A binder for this site has to solve two chemical problems at once. The surface offers a greasy patch that rewards burial, but acidic and basic residues crowd around it, so a side chain that fills one spot well can set a wrong charge beside the next. The target is a DUF4142 domain-containing protein from Methylobacteriaceae, and the sequence shown may be one domain of it. Structures and binding effects here are all computed, not measured, and any of them may be mistaken.

Target sequence: MAVTRRWLSCSALALWFIGSSQSYADEAASRFIESAYASAVFQARISRITAAKDPRPGIKALAERVHDFRAAQLPELARIAEAIGVGVRDMLDLELRSIVENIEPLDYLALSRRYAEVEVQALSREIVAYENAARSEVQEIRDYAAATLGKLRDLNKAAQTELAAVMP

Starting binder, an 84-residue minibinder: MSKRERLIRQLEALRHSVRSGKFEFFSSFAAYFDDYAGDDEDDGNPEFAEAIRRRVEEMERYMAEKNSEKLEKVVEEMLRLAEQ

A model of the two together, with the target as the first chain:
């Protein structure tokens, strides 16, 4: 009697710990993919706005390059999200929506400066998130983040170059 | 949406970012507030424009000090002023 109940309790505790560990890893992977998708939507949107109306060749080329990368990236992020059971949406949170609204009415040099600055800021935050995700316990997240970091760093360097060109 | 309603919305977004420990876009919010102040001054409201500018200077100082608690309080003060 006592041995049977103790055996059952040990088995239940072991299952509980395994389940708890997996739940934490799934939550972190879910937050990463949601934020990565939102960042890609955000950067695609501000880049489309900028490419459409900024006459400065360097800024326009940067915006086109970022937009094209995000347009290709978004379906892949959606596929990864589905593979790990996470829903993603084309909705931005209050912060990112407000920055888009902040950019929309700008033109010429004001637009060039704001876009380049925001793009450096967005890429810098994103690179940190991808660096953390490259150490994820979830292999698909880890592999995707590691494979993508080089491109994000290249884009950030391009964005920093254009920011330097339009700042006093 | 009115110019003042947009200001309030931008301040609410900055407050949300500060409360979340996110500061990467601070300079973009600050630039918006400076633009608002310039427009308000041109529209014949120099007192409110000056009030905004003073608060932006305080926010920049608290950002440099990494004092998020005081930064949030300044954002709350700007919200109070904007909602008058």
């Amino acid at each position: 009697m006592a041995v049977t109940r103790r055996w059952l309790s040990c088995s239940a505790l072991a299952l509980w710990f395994i389940g708890s560990s997996q739940s934490y890893a799934d939550e972190a992977a879910s937050r990463f993919i949601e934020s990565a998708y939102a960042s890609a939507v955000f950067q695609a949107r501000i880049s489309r706005i900028t490419a459409a109306k900024d006459p400065r060749p360097g800024i326009k080329a940067l915006a086109e390059r970022v937009h094209d990368f995000r347009a290709a990236q978004l379906p892949e992020l959606a596929r990864i999200a589905e593979a790990i059971g996470v829903g993603v949406r084309d909705m931005l949170d209050l912060e990112l929506r407000s920055i888009v609204e902040n950019i929309e009415p700008l033109d010429y040099l004001a637009l060039s400066r704001r876009y380049a600055e925001v793009e450096v800021q967005a890429l810098s935050r994103e690179i940190v998130a991808y660096e953390n995700a490259a150490r994820s316990e979830v292999q698909e997240i880890r592999d995707y983040a590691a494979a993508t970091l080089g491109k994000l760093r290249d884009l950030n360097k391009a964005a920093q170059t254009e920011l330097a060109a339009v700042m006093p | 949406m009115s110019k003042r309603e947009r200001l309030i919305r931008q301040l609410e977004a900055l407050r949300h970012s500060v409360r979340s420990g996110k500061f990467e876009f601070f300079s973009s919010f600050a630039a918006y507030f400076d633009d608002y102040a310039g427009d308000d001054e041109d529209d014949g409201n120099p007192e409110f424009a000056e009030a905004i500018r003073r608060r932006v200077e305080e926010m920049e100082r608290y950002m440099a000090e990494k004092n998020s608690e005081k930064l949030e309080k300044v954002v709350e003060e700007m919200l109070r002023l904007a909602e008058q």

On the target, F42, L94, L96, I99, V118 and A122 supplied the greasy surface. D93, E95, E101 and E117 were acidic, while R114 and R125 were basic. The binder met them with its first two helices and the loop between. In that loop, its F25 lay against F42, E95, L96, I99, V118, Q121, A122 and R125. On helix 1, R9 formed a salt bridge with E101, and on helix 2, D35 formed one with R114. Each round below tried one or more mutations on the working design, the best version so far.

Round 1 tested Q10E. In the binder's first helix, Q10 hydrogen-bonded to the backbone of target S98 and to N102, and rested against S98. The mutation was computed to be strongly unfavorable, so the starting design remained the working design. No reliable placement was predicted for E10. A likely reason is that a charged group replaced a neutral amide, close to the target's own acidic E101.

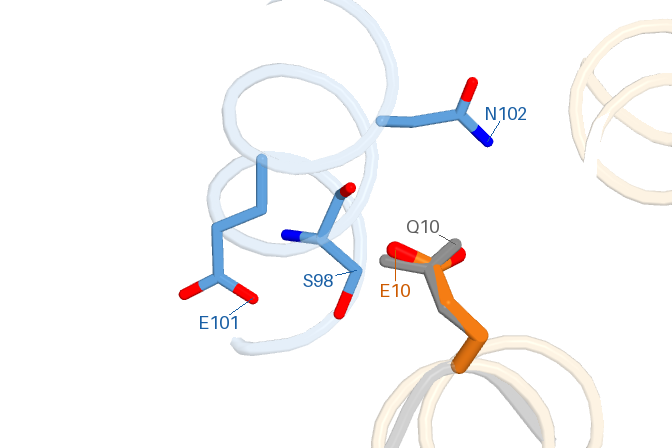
Q10E laid onto the earlier pose, with the old side chain in gray, the new one in orange and target residues S98, E101 and N102 in blue. In every panel, a dashed line is a polar contact in that particular model; a bond that most other predictions lack is treated as absent in the text.

Round 2 combined Q10E + S17A. Q10 had the contacts just described, and S17, further along helix 1, hydrogen-bonded to target E95. The pair was computed to be strongly unfavorable and was dropped. Again the model gave no trustworthy pose. Q10E alone had already fared as badly, so this round could not show what S17A contributed.

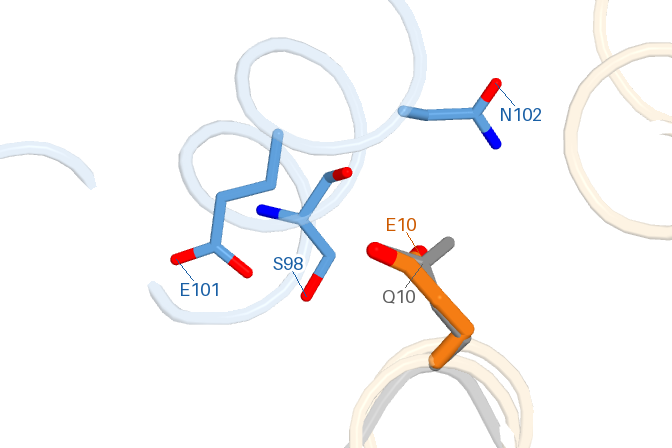
Q10E from the double mutant, laid onto the earlier pose near target residues S98, E101 and N102.

Round 3 tried E24T + Y32F. In the loop, E24 made a salt bridge with target R125; on helix 2, Y32 sat against N102. Together these mutations were computed to be favorable, and the double mutant became the working design. T24 kept a hydrogen bond to R125 and also touched Q121, while F32 still met N102. Elsewhere, S17 lost its hydrogen bond to E95. The contacts do not clearly explain the gain, and the two mutations were not separated.

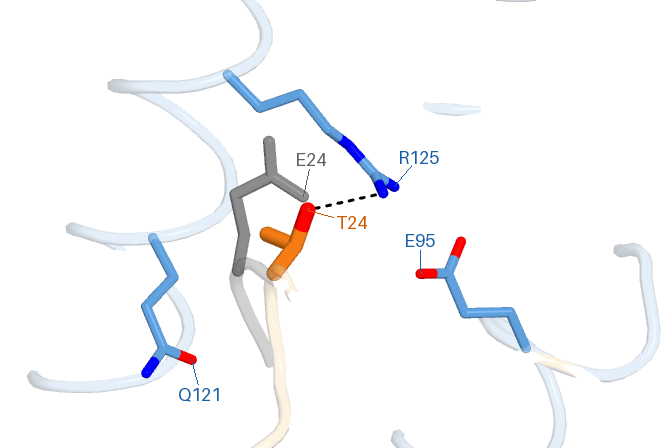
E24T in the binder's loop, with target residues E95, Q121 and R125.

Round 4 cut F25 back to alanine, F25A. This loop residue had the broadest contact in the interface, reaching from F42 and L96 across I99 and V118 to A122 and R125. The prediction was strongly unfavorable, and the working design stood. The modelled complex lost its dependable pose, probably because alanine is too small to cover that greasy surface.

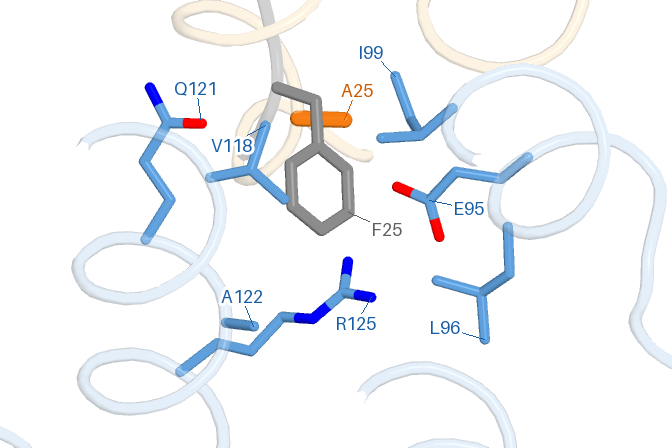
F25A laid onto the earlier pose, among target residues E95, L96, I99, V118, Q121, A122 and R125.

Round 5 brought H16A + F25H + S28A. H16 on helix 1 leaned on target L94, F25 filled the greasy patch, and S28 at the start of helix 2 used its backbone to hydrogen-bond N102. The trio was computed to be strongly unfavorable and was not kept. No convincing pose emerged. Histidine is aromatic but more polar than phenylalanine, which may suit the patch poorly, though three mutations at once leave the blame unassigned.

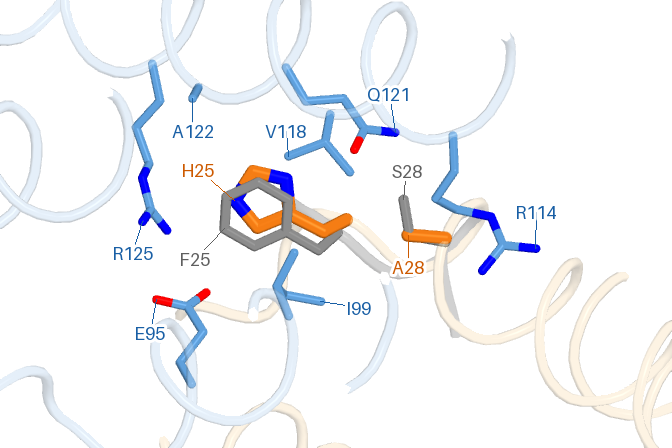
F25H and S28A laid onto the earlier pose, with target residues E95, I99, R114, V118, Q121, A122 and R125.

Round 6 paired S17L + F29Y. S17 by now made only light contact with target E95, while F29 on helix 2 lay against S98 and I99. The combination came out strongly unfavorable in the computation, leaving the working design in place. Its predicted pose could not be relied on. Leucine puts a greasy side chain beside an acid, and tyrosine adds a polar hydroxyl to a ring resting partly on I99; either could have hurt, and the round cannot say which.

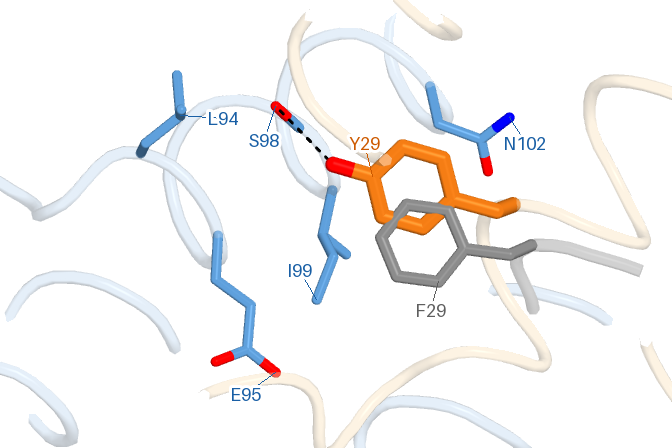
F29Y on the binder's second helix, near target residues L94, E95, S98, I99 and N102.

Round 7 made a single mutation, A13G, on helix 1. A13 had rested its small methyl group on target L94. The change was computed to be favorable and was carried forward. G13 itself made only slight contact with L94, E95 and S98, but its neighbors moved closer to the target: H16 now touched E95, and K22 formed a salt bridge with E95. The salt bridge from D35 to R114 disappeared. Removing the methyl may have let the helix settle differently, with the new pairing of opposite charges offsetting what was lost.

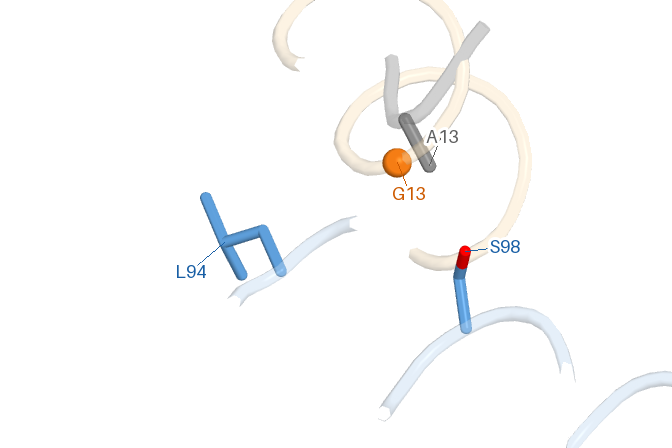
A13G on the binder's first helix, facing target residues L94 and S98.

Round 8 joined R6K + Q10E + F32V. R6 near the start of helix 1 grazed target E101 and P105, Q10 hydrogen-bonded to the backbone of S98 and to N102, and F32 brushed N102. The set was computed to be strongly unfavorable and went no further. The prediction held no firm pose. Q10E again put a charge where an amide had been, which may be enough to account for the result, but the other two mutations were not tested apart from it.

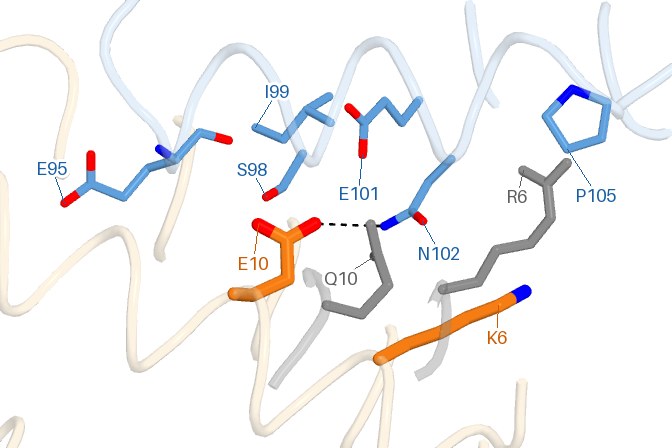
R6K and Q10E on helix 1, with target residues E95, S98, I99, E101, N102 and P105.

Round 9 tested K22H + T24S + F32V. K22 bridged target D93 and E95, T24 hydrogen-bonded to R125 and touched Q121, and F32 made light contact with N102. The computed effect was strongly unfavorable, so the working design was unchanged. H22 only skimmed E95 and R125, S24 kept R125 but lost the hydrogen bond, and V32 still grazed N102. S17 regained its hydrogen bond to E95. The lost salt bridges are a plausible cause, although the three mutations came together.

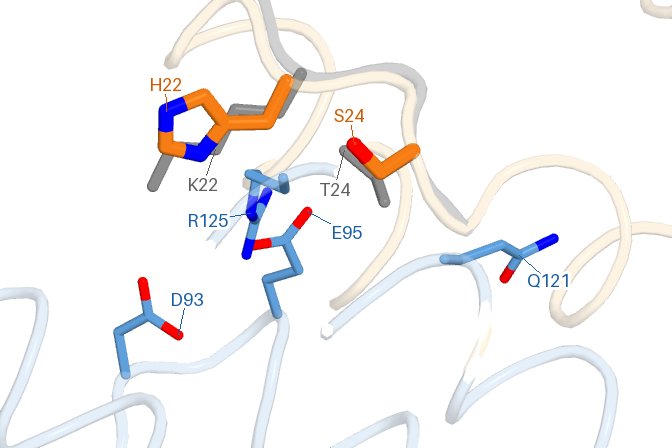
K22H and T24S in the binder's loop, with target residues D93, E95, Q121 and R125.

Round 10 combined R6F + F25I. R6 had slight contact with target E101 and P105, and F25 still covered the whole greasy patch. The pair was computed to be strongly unfavorable and was set aside. F6 lay against E101, but I25 kept only marginal contact with Q121 and R125. The binder shifted, and K22 lost its salt bridge with D93. Isoleucine is greasy but smaller than phenylalanine and not aromatic, so it may have filled the patch too poorly to hold the pose.

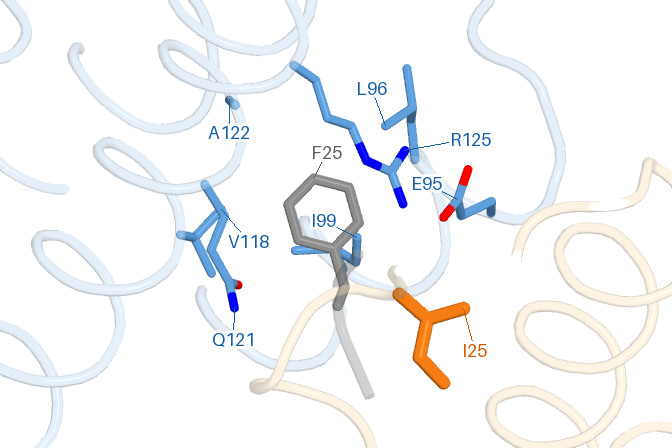
F25I at the greasy patch, with target residues E95, L96, I99, V118, Q121, A122 and R125.

Round 11 returned to Q10E, now alone on the improved background. Q10 still hydrogen-bonded to the backbone of target S98 and to N102, which it also lay against. The mutation was once more computed to be strongly unfavorable, and the working design held. E10 had no settled pose. The changes made around it had not made a negative charge near E101 any more acceptable in the model.

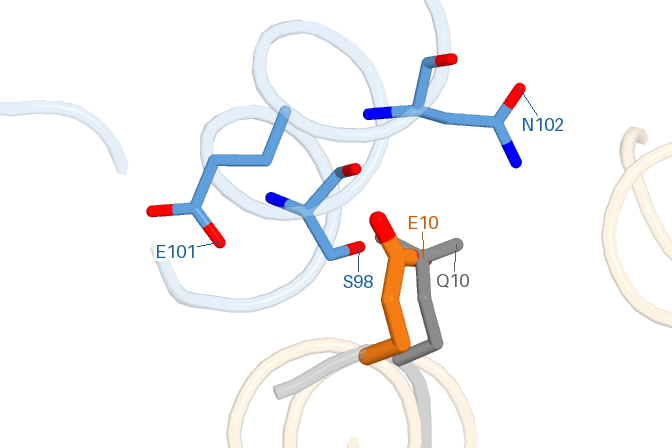
Q10E on the newer background, laid onto the earlier pose beside target residues S98, E101 and N102.

Round 12 introduced H16F + K22E + S28A. H16 touched target L94 and E95, K22 formed salt bridges with D93 and E95, and S28 hydrogen-bonded N102 through its backbone. The trio was computed to be favorable and became the working design. F16 spread over D93, L94 and E95. E22 sat uncomfortably near E95 but formed a salt bridge with R125, and A28 kept the backbone hydrogen bond. S17 now hydrogen-bonded to E95, and D35 was again bridged to R114. The larger ring on L94 and the new charge pairs may have helped, but no single mutation can claim the gain.

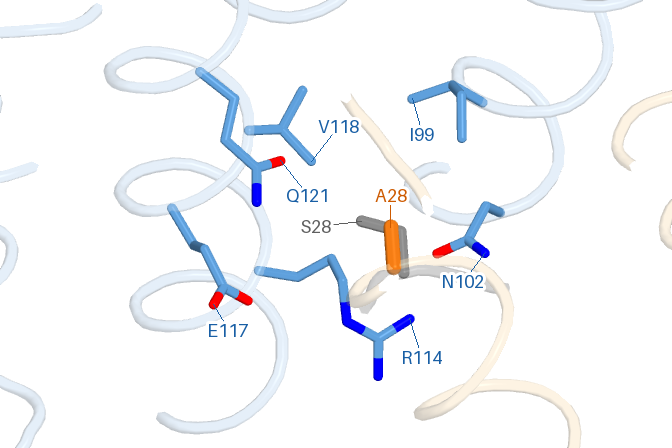
S28A at the start of helix 2, with target residues I99, N102, R114, E117, V118 and Q121.

Round 13 tried S27N + G38D + F48M. S27 on helix 2 hydrogen-bonded to target E117 and Q121, while G38 and F48 had no steady contact with the target. The computed effect was neutral, and the working design was retained. N27 kept E117 but lost Q121; D38 and M48 stayed clear of the target, which fits their having little influence.

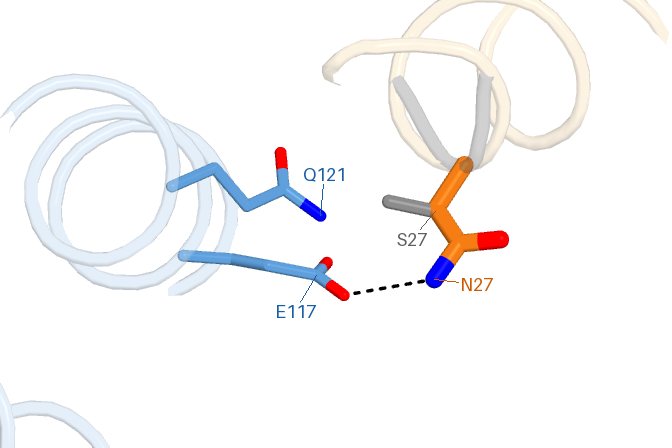
S27N on helix 2, facing target residues E117 and Q121.

Round 14 tested S17Y alone. S17 hydrogen-bonded to target E95 and lay against it. The mutation was computed to be strongly unfavorable and was rejected. The model found no secure pose for Y17. Tyrosine also carries a hydroxyl, so its much greater bulk is the likelier problem.

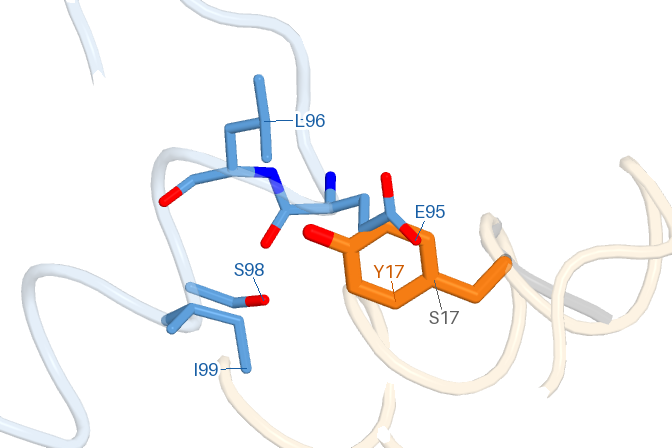
S17Y laid onto the earlier pose, near target residues E95, L96, S98 and I99.

Round 15 tested Q10K, reversing the charge tried earlier at this position. Q10 had the same hydrogen bonds to the backbone of target S98 and to N102. This mutation too was computed to be strongly unfavorable, and Q10 stayed. K10 could not be placed with confidence, even with the acidic E101 close by. Losing the neutral amide may therefore matter more than the sign of the charge.

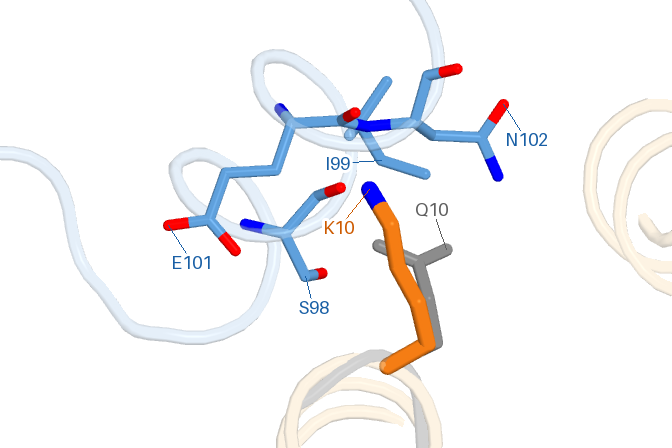
Q10K laid onto the earlier pose, with target residues S98, I99, E101 and N102.

Round 16 made A31Q on helix 2, where A31 only grazed target R114. It was computed to be neutral, and the working design did not change. Q31 gained hydrogen bonds to R114 and E117, yet the contacts do not explain why these brought no predicted benefit.

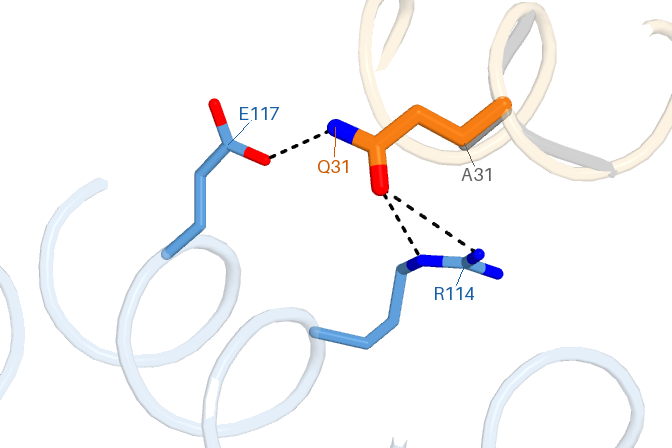
A31Q on helix 2, reaching toward target residues R114 and E117.

Round 17 replaced the loop's central ring through F25M. F25 still touched F42, E95, L96, I99, V118, Q121, A122 and R125 on the target. The mutation was computed to be unfavorable, though less severely than F25A, and was not adopted. M25 reached only F42, I99 and Q121, and T24 lost its hydrogen bond to R125. Methionine is greasy, but it probably could not replace the ring's broad coverage.

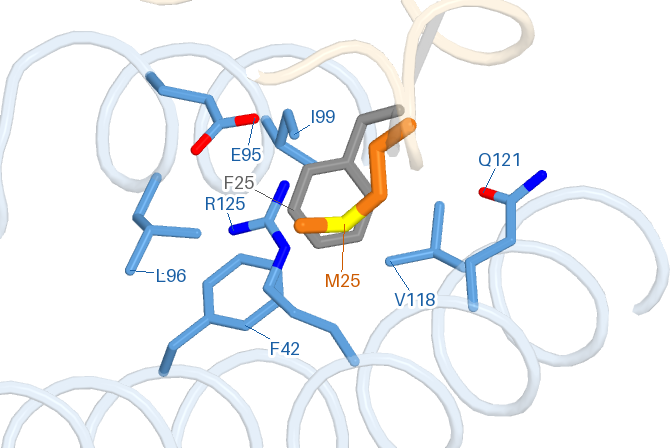
F25M at the greasy patch, with target residues F42, E95, L96, I99, V118, Q121 and R125.

The best design was therefore the one from round 12, carrying A13G, H16F, K22E, E24T, S28A and Y32F. Its computed improvement over the start was large.

Best binder: MSKRERLIRQLEGLRFSVRSGEFTFFSAFAAFFDDYAGDDEDDGNPEFAEAIRRRVEEMERYMAEKNSEKLEKVVEEMLRLAEQ

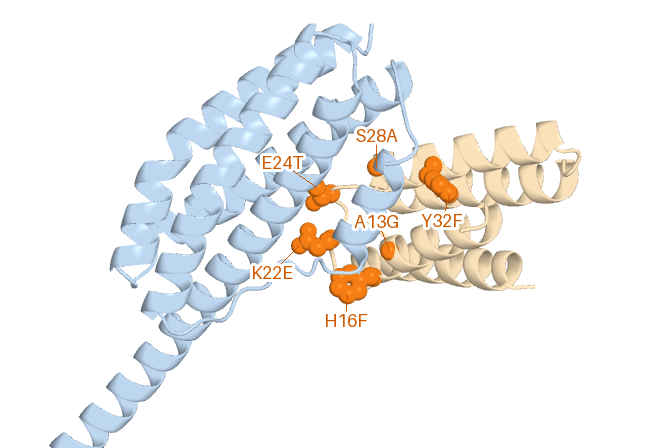
The whole complex, with the target in pale blue, the binder in pale orange and the side chains that differ from the start as orange spheres.

Taken together, the predictions favor a binder that buries one large aromatic side chain in the target's greasy patch and surrounds it with small or neutral polar groups. Position 25 wants phenylalanine: alanine and methionine each fared worse alone, and histidine and isoleucine failed in combinations. Position 10 wants glutamine's neutral amide against S98 and N102, since either charge was strongly unfavorable. Position 17 favors small, polar serine beside E95; tyrosine failed alone, while the evidence against alanine and leucine is mixed with other mutations.

Other lessons are softer. Glycine at 13 was favorable by itself. Phenylalanine at 16, glutamate at 22 and alanine at 28 arrived together, as did threonine at 24 and phenylalanine at 32, so their separate merits are unknown. Position 28 appears to serve through its backbone. Near R125, an acidic or hydrogen-bonding side chain looks suitable, but an acid at 22 also faces E95. R9 with E101 and D35 with R114 pair opposite charges sensibly, though neither residue was mutated. What the predictions most clearly advise against is shrinking F25, charging position 10 or crowding position 17. They also caution that added contacts, as with Q31, need not bring a predicted gain.